The target is a group-specific protein from Bacillales, with this sequence: MNEVIDVISSYNEYILKVTKGSVQIAEHLRKDEVPEAMQMILQFSEGMGWLVEASELLSKNKITVHLPVEQIHEFLNEINSGLELQDYVLVADMFEYEIAPFFEQLLPIEGFEN

Our starting design is a 68-residue minibinder: MSVADFLNMPEEEAKEFIILFFNAIKSSGDKKLGKEFIKALEEFIEKHKDEISPEDIKLYKKHIKELQ

Backbone model:
């Protein structure tokens, strides 16, 4: 049970950070600061992988998580398409106008923090 | 948090992350991360060789070559 509570706390803390991180990625891309943006995109990708794993762990412990994993895969696919084309305006738009608002509206898991 | 984190993912989950890592590292021009990614991807291919389609193996080996 303590492991699950720790995961809930980490999940709630992380989803609050993703919105800001996504906006910062977009800002770097619009300023043509490509290496900085790519480092943050790698961190974003690692965080997305962790979120999927955390969501599965919590579901196995009968905790309802309202994370649409399919949307995460769609974000990754669209980011990859943009990066492959070197269309950094498209990738910046994804992070600023789609990814950041998605996580801003994402509800934390409540009732288990203590 | 290293480029090797995908080594612990199931094969079907890892592909999208592998492609993202490749595209991001290639765009960044970071040679040190490129070498780390190549090592990790070679280990992933060996670990999952019976699960990875021939098309994906060719893709991953192409990624390795492009980063060298």
């Amino acid at each position: 049970m303590n492991e699950v509570i720790d995961v809930i706390s980490s999940y709630n803390e992380y989803i609050l950070k993703v919105t800001k991180g996504s906006v910062q990625i977009a800002e770097h891309l619009r300023k043509d600061e490509v290496p900085e943006a790519m480092q943050m995109i790698l961190q974003f990708s690692e965080g997305m992988g962790w979120l999927v794993e955390a969501s599965e762990l919590l579901s196995k412990n009968k905790i309802t998580v309202h994370l649409p994993v399919e949307q995460i895969h769609e974000f990754l696919n669209e980011i990859n398409s943009g990066l492959e084309l070197q269309d950094y305006v498209l990738v910046a738009d994804m992070f600023e106008y789609e990814i950041a608002p998605f996580f801003e509206q994402l509800l934390p898991i409540e009732g288990f923090e203590n | 948090m290293s480029v090797a984190d995908f080594l612990n993912m199931p094969e079907e989950e890892a592909k999208e992350f592998i492609i993202l890592f490749f595209n991001a590292i290639k765009s960044s021009g970071d040679k040190k991360l490129g070498k780390e990614f190549i090592k990790a991807l070679e280990e992933f291919i060996e670990k999952h060789k019976d699960e990875i389609s021939p098309e994906d193996i060719k893709l991953y080996k192409k990624h390795i070559k492009e980063l060298q």

Everything we will discuss comes from computed structures, so each effect on binding is a prediction and not a measurement.

The site lies on the target's helices. One stretch offers Met38, Ile41, Leu42, Ser45, Glu46 and Gly49, and another offers His73, Leu76, Asn80, Leu83 and Tyr88. The binder lays its first helix against this mixed polar and nonpolar surface, with its N-terminal loop near target Glu46. We compare each variant with the baseline, the best design up to that point.

We begin with L20R and S28T together. Binder Leu20, in the first helix, rests against target Ile41, Ser45 and Asn80 and makes a backbone hydrogen bond with Asn80, while binder Ser28 touches target Met38. The variant scores below the baseline. It cannot be placed reliably on the target, so we have no new contacts to read. A charge may be unwelcome where leucine sat, but either substitution could be responsible.

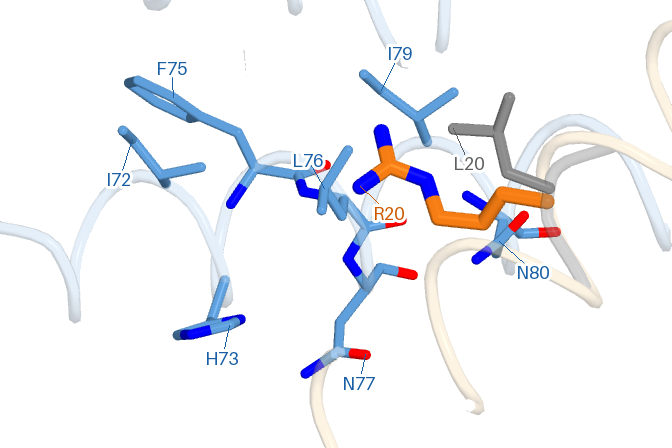
L20R is overlaid on the baseline pose, with the old side chain in gray, the new one in orange, and target residues including Leu76, Ile79 and Asn80 in blue. In every panel, a dashed line is a polar contact in that particular model; the text goes by what most predictions agree on, which may be fewer bonds.

Next, L20I gives the same leucine, beside target Ile41, Ser45 and Asn80, a different branching pattern. Predicted affinity is about level, and we keep leucine. Isoleucine retains the contacts with Ser45 and Asn80 and trades target Ile41 for Ile79, which suggests that a similar aliphatic group can fill the same space.

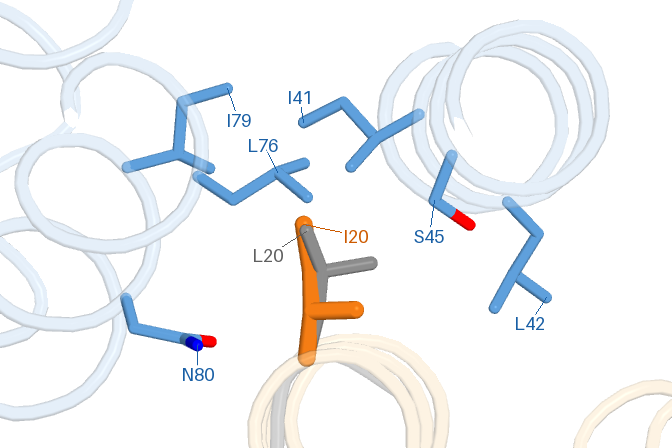
L20I is shown among target Ile41, Ser45, Ile79 and Asn80.

Now take L20K with A24G. Along with Leu20, this changes binder Ala24, one helical turn further on, which sits against target Met38 and Leu42. Predicted affinity falls sharply, and no dependable binding arrangement emerges. Lysine may bury a charge, while glycine removes a methyl group and can loosen a helix, but we cannot separate their effects.

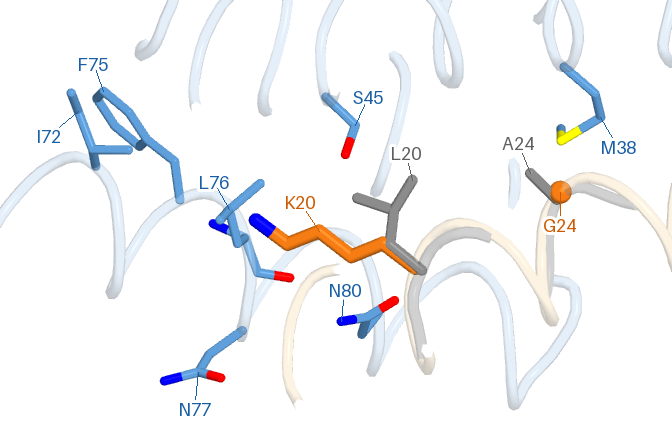
L20K and A24G are overlaid on the baseline pose near target Met38, Ser45, Leu76 and Asn80.

Another pair is M1I and A24K. Binder Met1, at the tip of the loop, touches target Glu46, and Ala24 faces target Met38 and Leu42. This variant comes out far behind in the prediction, with its position on the target uncertain. A long, charged lysine could plausibly crowd the nonpolar spot that alanine occupies, though the pair does not isolate it.

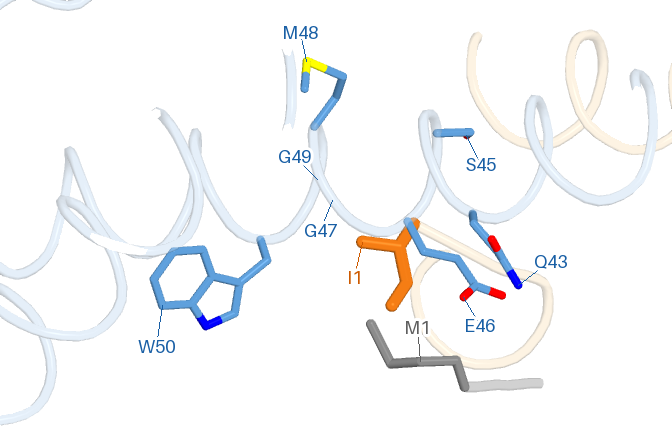
M1I is overlaid on the baseline pose near target Gln43, Glu46 and Gly49.

L20S, on its own, puts a small polar residue where leucine meets target Ile41, Ser45 and Asn80. It scores far below the baseline. The modelled complex is too uncertain to inspect, but here the loss belongs to a single position. Serine probably lacks the nonpolar bulk to fill the space between the target's helices.

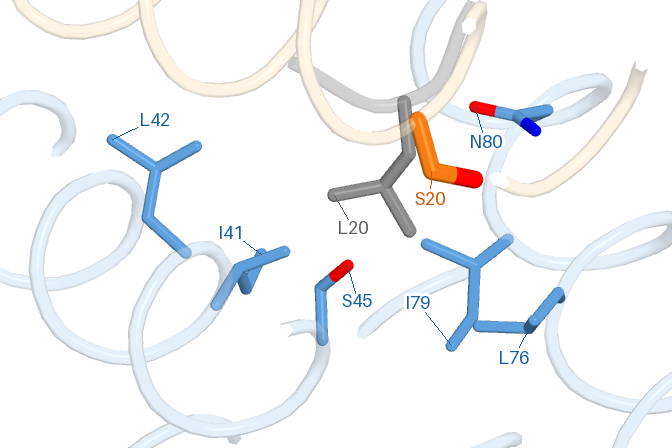
L20S is overlaid on the baseline pose among target Ile41, Ser45, Ile79 and Asn80.

Move toward the end of the binder helix for S27I. Ser27 touches target Met38 and Tyr88 and hydrogen-bonds to the tyrosine. Predicted affinity rises substantially, and this variant becomes the baseline. Isoleucine gives up the hydrogen bond, keeps both neighbours and also reaches target Leu83. Elsewhere, binder Asn23 gains a hydrogen bond to target Glu84, and binder Phe17 loses touch with target Ser45. The likely explanation is that covering this hydrophobic patch is worth more than serine's polar bond.

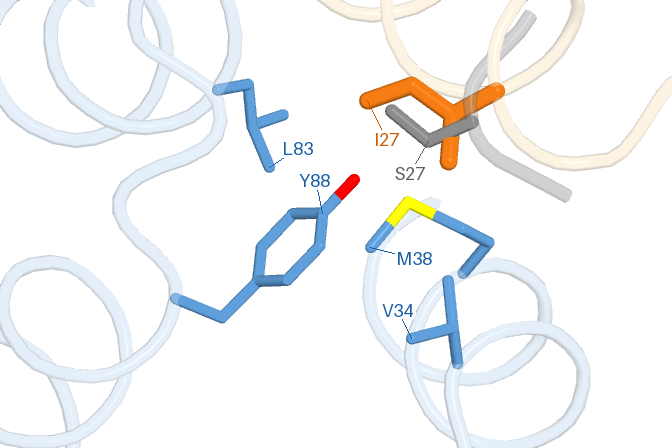
S27I is shown with target Val34, Met38, Leu83 and Tyr88.

In the loop, D5F replaces binder Asp5, whose negative charge lies close to that of target Glu46. The variant comes out ahead in the prediction, so Phe5 joins Ile27 in the baseline. The ring lies against target Glu46 and Gly49. Binder Ser2 also gains a backbone hydrogen bond with Glu46, and binder Phe17 and Phe21 both meet target Ser45. Relief of charge repulsion and added packing could each contribute.

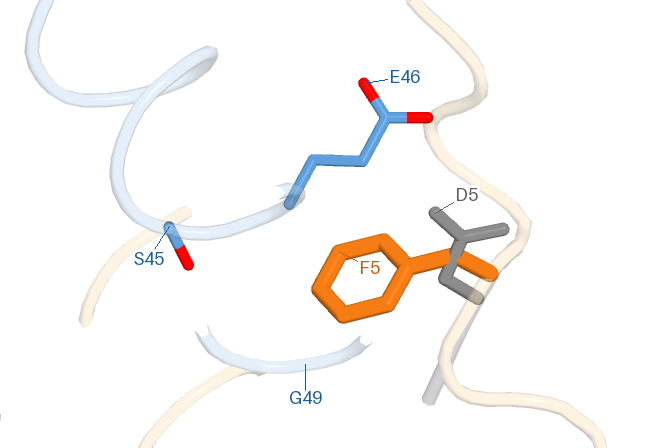
D5F is shown beside target Ser45, Glu46 and Gly49.

With I27T, we put a smaller, more polar branched residue where isoleucine covers target Met38, Leu83 and Tyr88. This is expected to hurt binding, and isoleucine stays. Threonine still touches Met38 and Tyr88 but, like serine, misses Leu83. Other contacts shift too, with binder Glu16 and Ile19 losing their links to target Asn80. The result supports the idea that this position needs to span the hydrophobic patch.

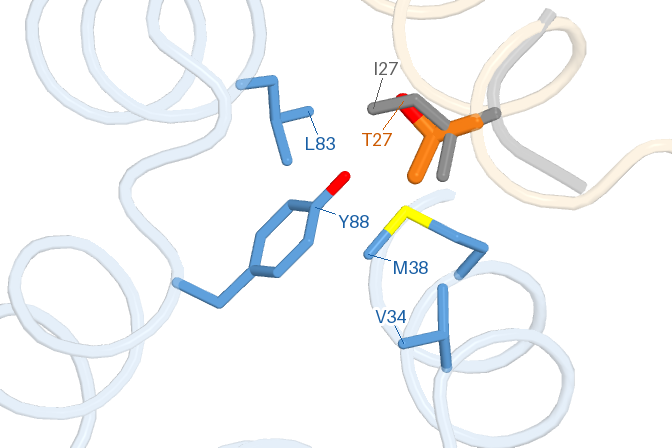
I27T is shown with target Val34, Met38, Leu83 and Tyr88.

F5V exchanges the loop's aromatic ring, lying on target Glu46 and Gly49, for a compact aliphatic group. The variant scores about even with the baseline, which keeps Phe5. Valine contacts only Gly49. Since the ring appears dispensable, the earlier gain probably owes more to replacing the acid with something nonpolar.

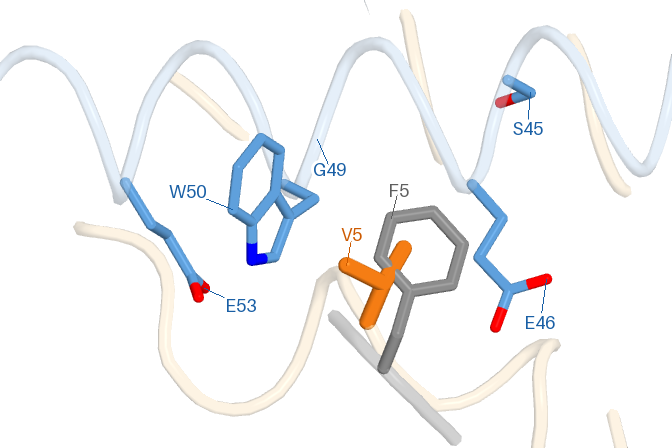
F5V is shown near target Ser45, Glu46 and Gly49.

M1K places a positive side chain at the binder's first position, where methionine now touches target Leu42 and Gln43. Predicted affinity hardly moves, and Met1 remains. Lysine finds no lasting partner on the target, so methionine's contacts seem to add little.

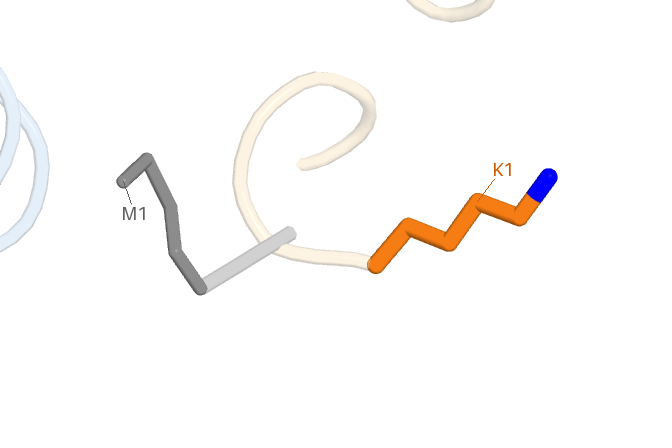
M1K is shown with the old binder overlaid on the new pose and no target residue close enough to draw.

E13D shortens an acidic side chain early in the binder helix, where Glu13 sits near the similarly charged target Glu56. The prediction is essentially a tie, leaving the baseline alone. Aspartate is still close to Glu56, so any repulsion presumably persists.

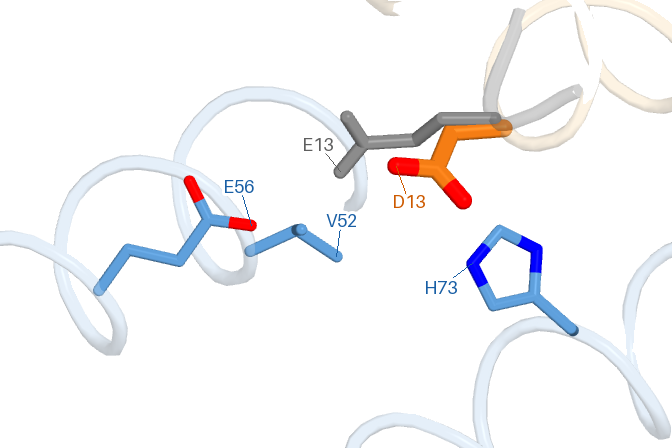
E13D is shown with target Val52, Glu56 and His73.

Then comes S2Y, at the loop serine that makes a backbone hydrogen bond with target Glu46. It is expected neither to help nor to hurt, and is not carried forward. Tyrosine makes the same backbone bond, and its ring adds no contact, which may be why so little changes.

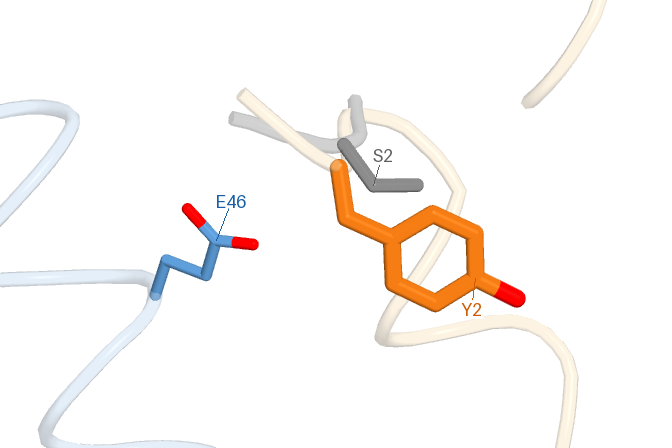
S2Y is shown beside target Glu46.

M1R replaces the methionine lying against target Leu42 and Gln43 with arginine. The variant comes out roughly level in the prediction, so methionine stays. Arg1 loses that packing and makes a backbone hydrogen bond with target Glu46. As with lysine, the end of the chain looks tolerant.

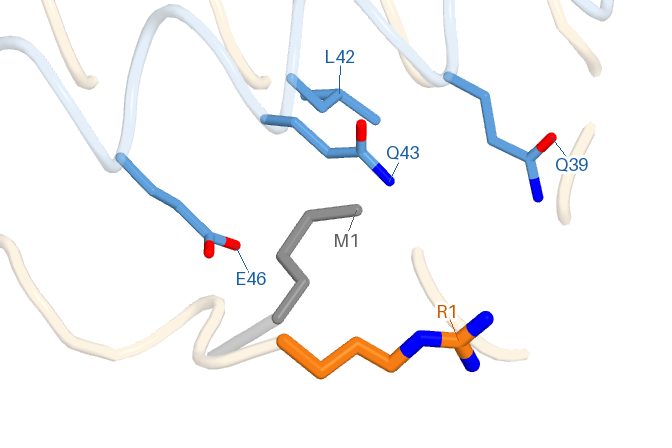
M1R is shown with target Gln39, Leu42, Gln43 and Glu46.

L20H brings an imidazole ring to leucine's place against target Ile41, Ser45 and Asn80. Predicted affinity falls steeply. The binder has no trustworthy placement, but a flat, polar ring is probably a poor fit here. Of the replacements tried at this position, only the aliphatic isoleucine has held its own.

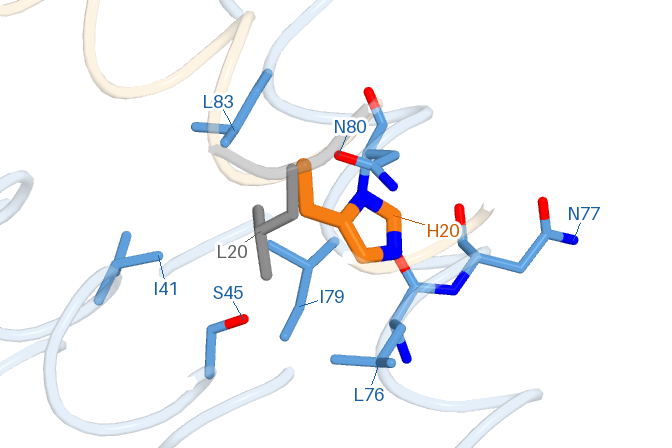
L20H is overlaid on the baseline pose among target Ile41, Ser45, Ile79 and Asn80.

Consider F17I. Binder Phe17 spreads from the helix across target Ser45, Met48, Gly49 and Leu76. The variant scores much the same as the baseline, and we retain phenylalanine. Isoleucine keeps Leu76 and makes a backbone hydrogen bond with Ser45, while binder Met9 reaches target Glu53. These new contacts may offset the loss of the ring.

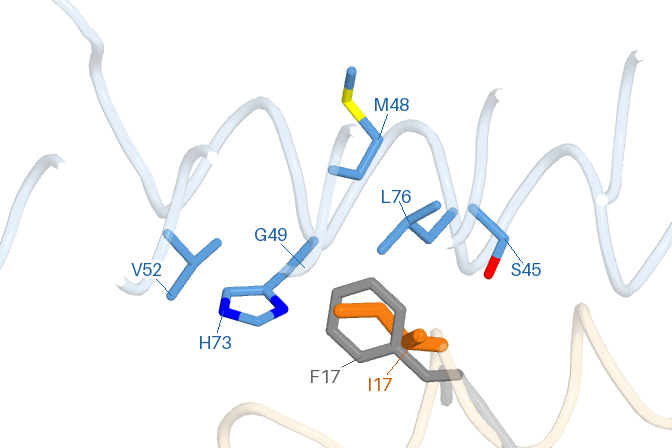
F17I is shown among target Ser45, Met48, Gly49 and Leu76.

Next door is E16P. Binder Glu16 touches target His73 and Leu76, hydrogen-bonds to His73 and has a backbone hydrogen bond with target Asn80. Predicted affinity holds steady, and the baseline is unchanged. Proline loses the bond to His73 but preserves the other contacts. It often disrupts helices, yet may be tolerated this close to the start of one.

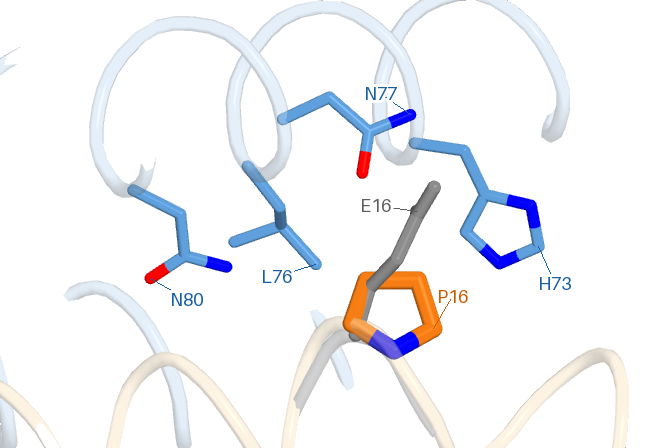
E16P is shown with target His73, Leu76, Asn77 and Asn80.

S2N and F21I change the loop and helix together. Binder Ser2 has its backbone bond with target Glu46, and binder Phe21 leans on target Leu42 and Ser45. The pair scores above the baseline, and both substitutions are carried forward. Asn2 keeps the backbone bond, and Ile21 touches only Leu42. Meanwhile, binder Met1 gains target Gln39, and binder Phe5 gains target Ser45. A smaller residue at 21 may let the loop settle closer, but we cannot credit either substitution alone.

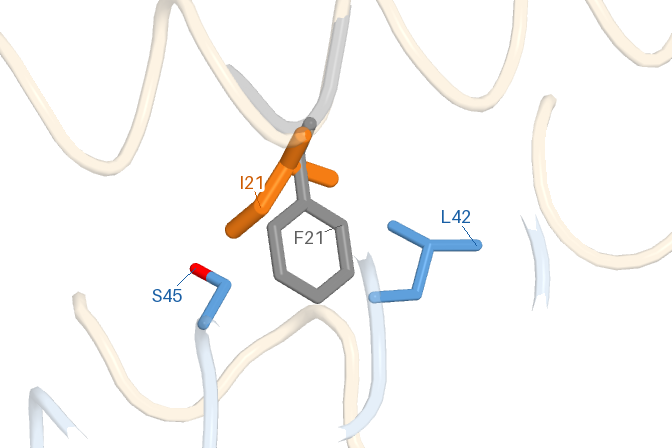
F21I is shown beside target Leu42 and Ser45.

Now combine M1Y with I27E. Binder Met1 lies along target Gln39, Leu42 and Gln43, and Ile27 covers target Met38, Leu83 and Tyr88. The variant comes out behind in the prediction and is set aside. Tyr1 touches target Leu42, Gln43 and Glu46 and hydrogen-bonds to the Leu42 backbone. Glu27 keeps Met38 and Tyr88 and hydrogen-bonds to target Gln86 and Tyr88, but loses Leu83. Given the tolerance at position 1, a charge on the hydrophobic patch is the likelier cause, though the pair leaves that unproven.

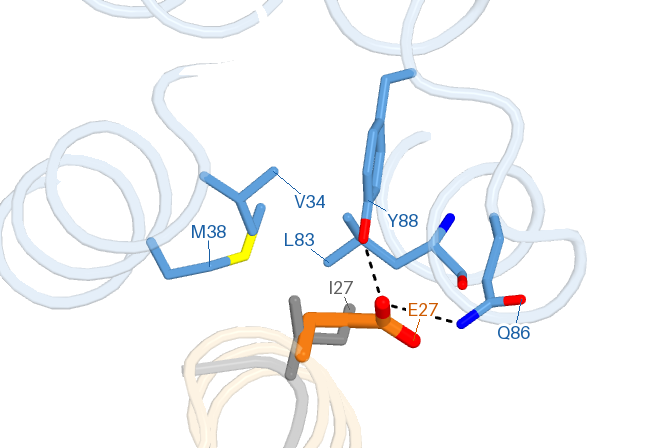
I27E is shown with target Met38, Leu83, Gln86 and Tyr88.

The best design overall carries S2N, D5F, F21I and S27I. It scores far above the start, and its interface is modelled with confidence. Here is its sequence: MNVAFFLNMPEEEAKEFIILIFNAIKISGDKKLGKEFIKALEEFIEKHKDEISPEDIKLYKKHIKELQ

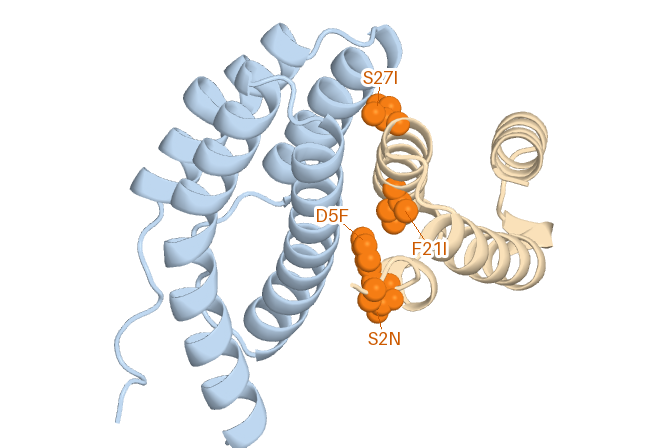
The final complex shows the target in pale blue and the binder in pale orange, with side chains that differ from the start as orange spheres.

So what does this target want from a binder? The predictions favor a helix with an aliphatic face. At binder position 20, that means leucine or isoleucine, near target Ile41, Ser45, Ile79 and Asn80. At 27, it means a nonpolar side chain such as isoleucine that reaches target Leu83 as well as Met38 and Tyr88. Between them, the best design keeps a small Ala24 against target Met38 and Leu42, and Asn23 hydrogen-bonded to target Asn80 and Glu84, although neither is varied alone.

In the binder loop, the predictions favor phenylalanine or valine at position 5, and Asn2 is favored in combination with Ile21 in the helix. Positions 1, 13, 16 and 17 tolerate the single substitutions tried. The choices to avoid are polar or charged side chains at 20 and 27, an acid at 5 beside target Glu46 and, less certainly, glycine or lysine at 24.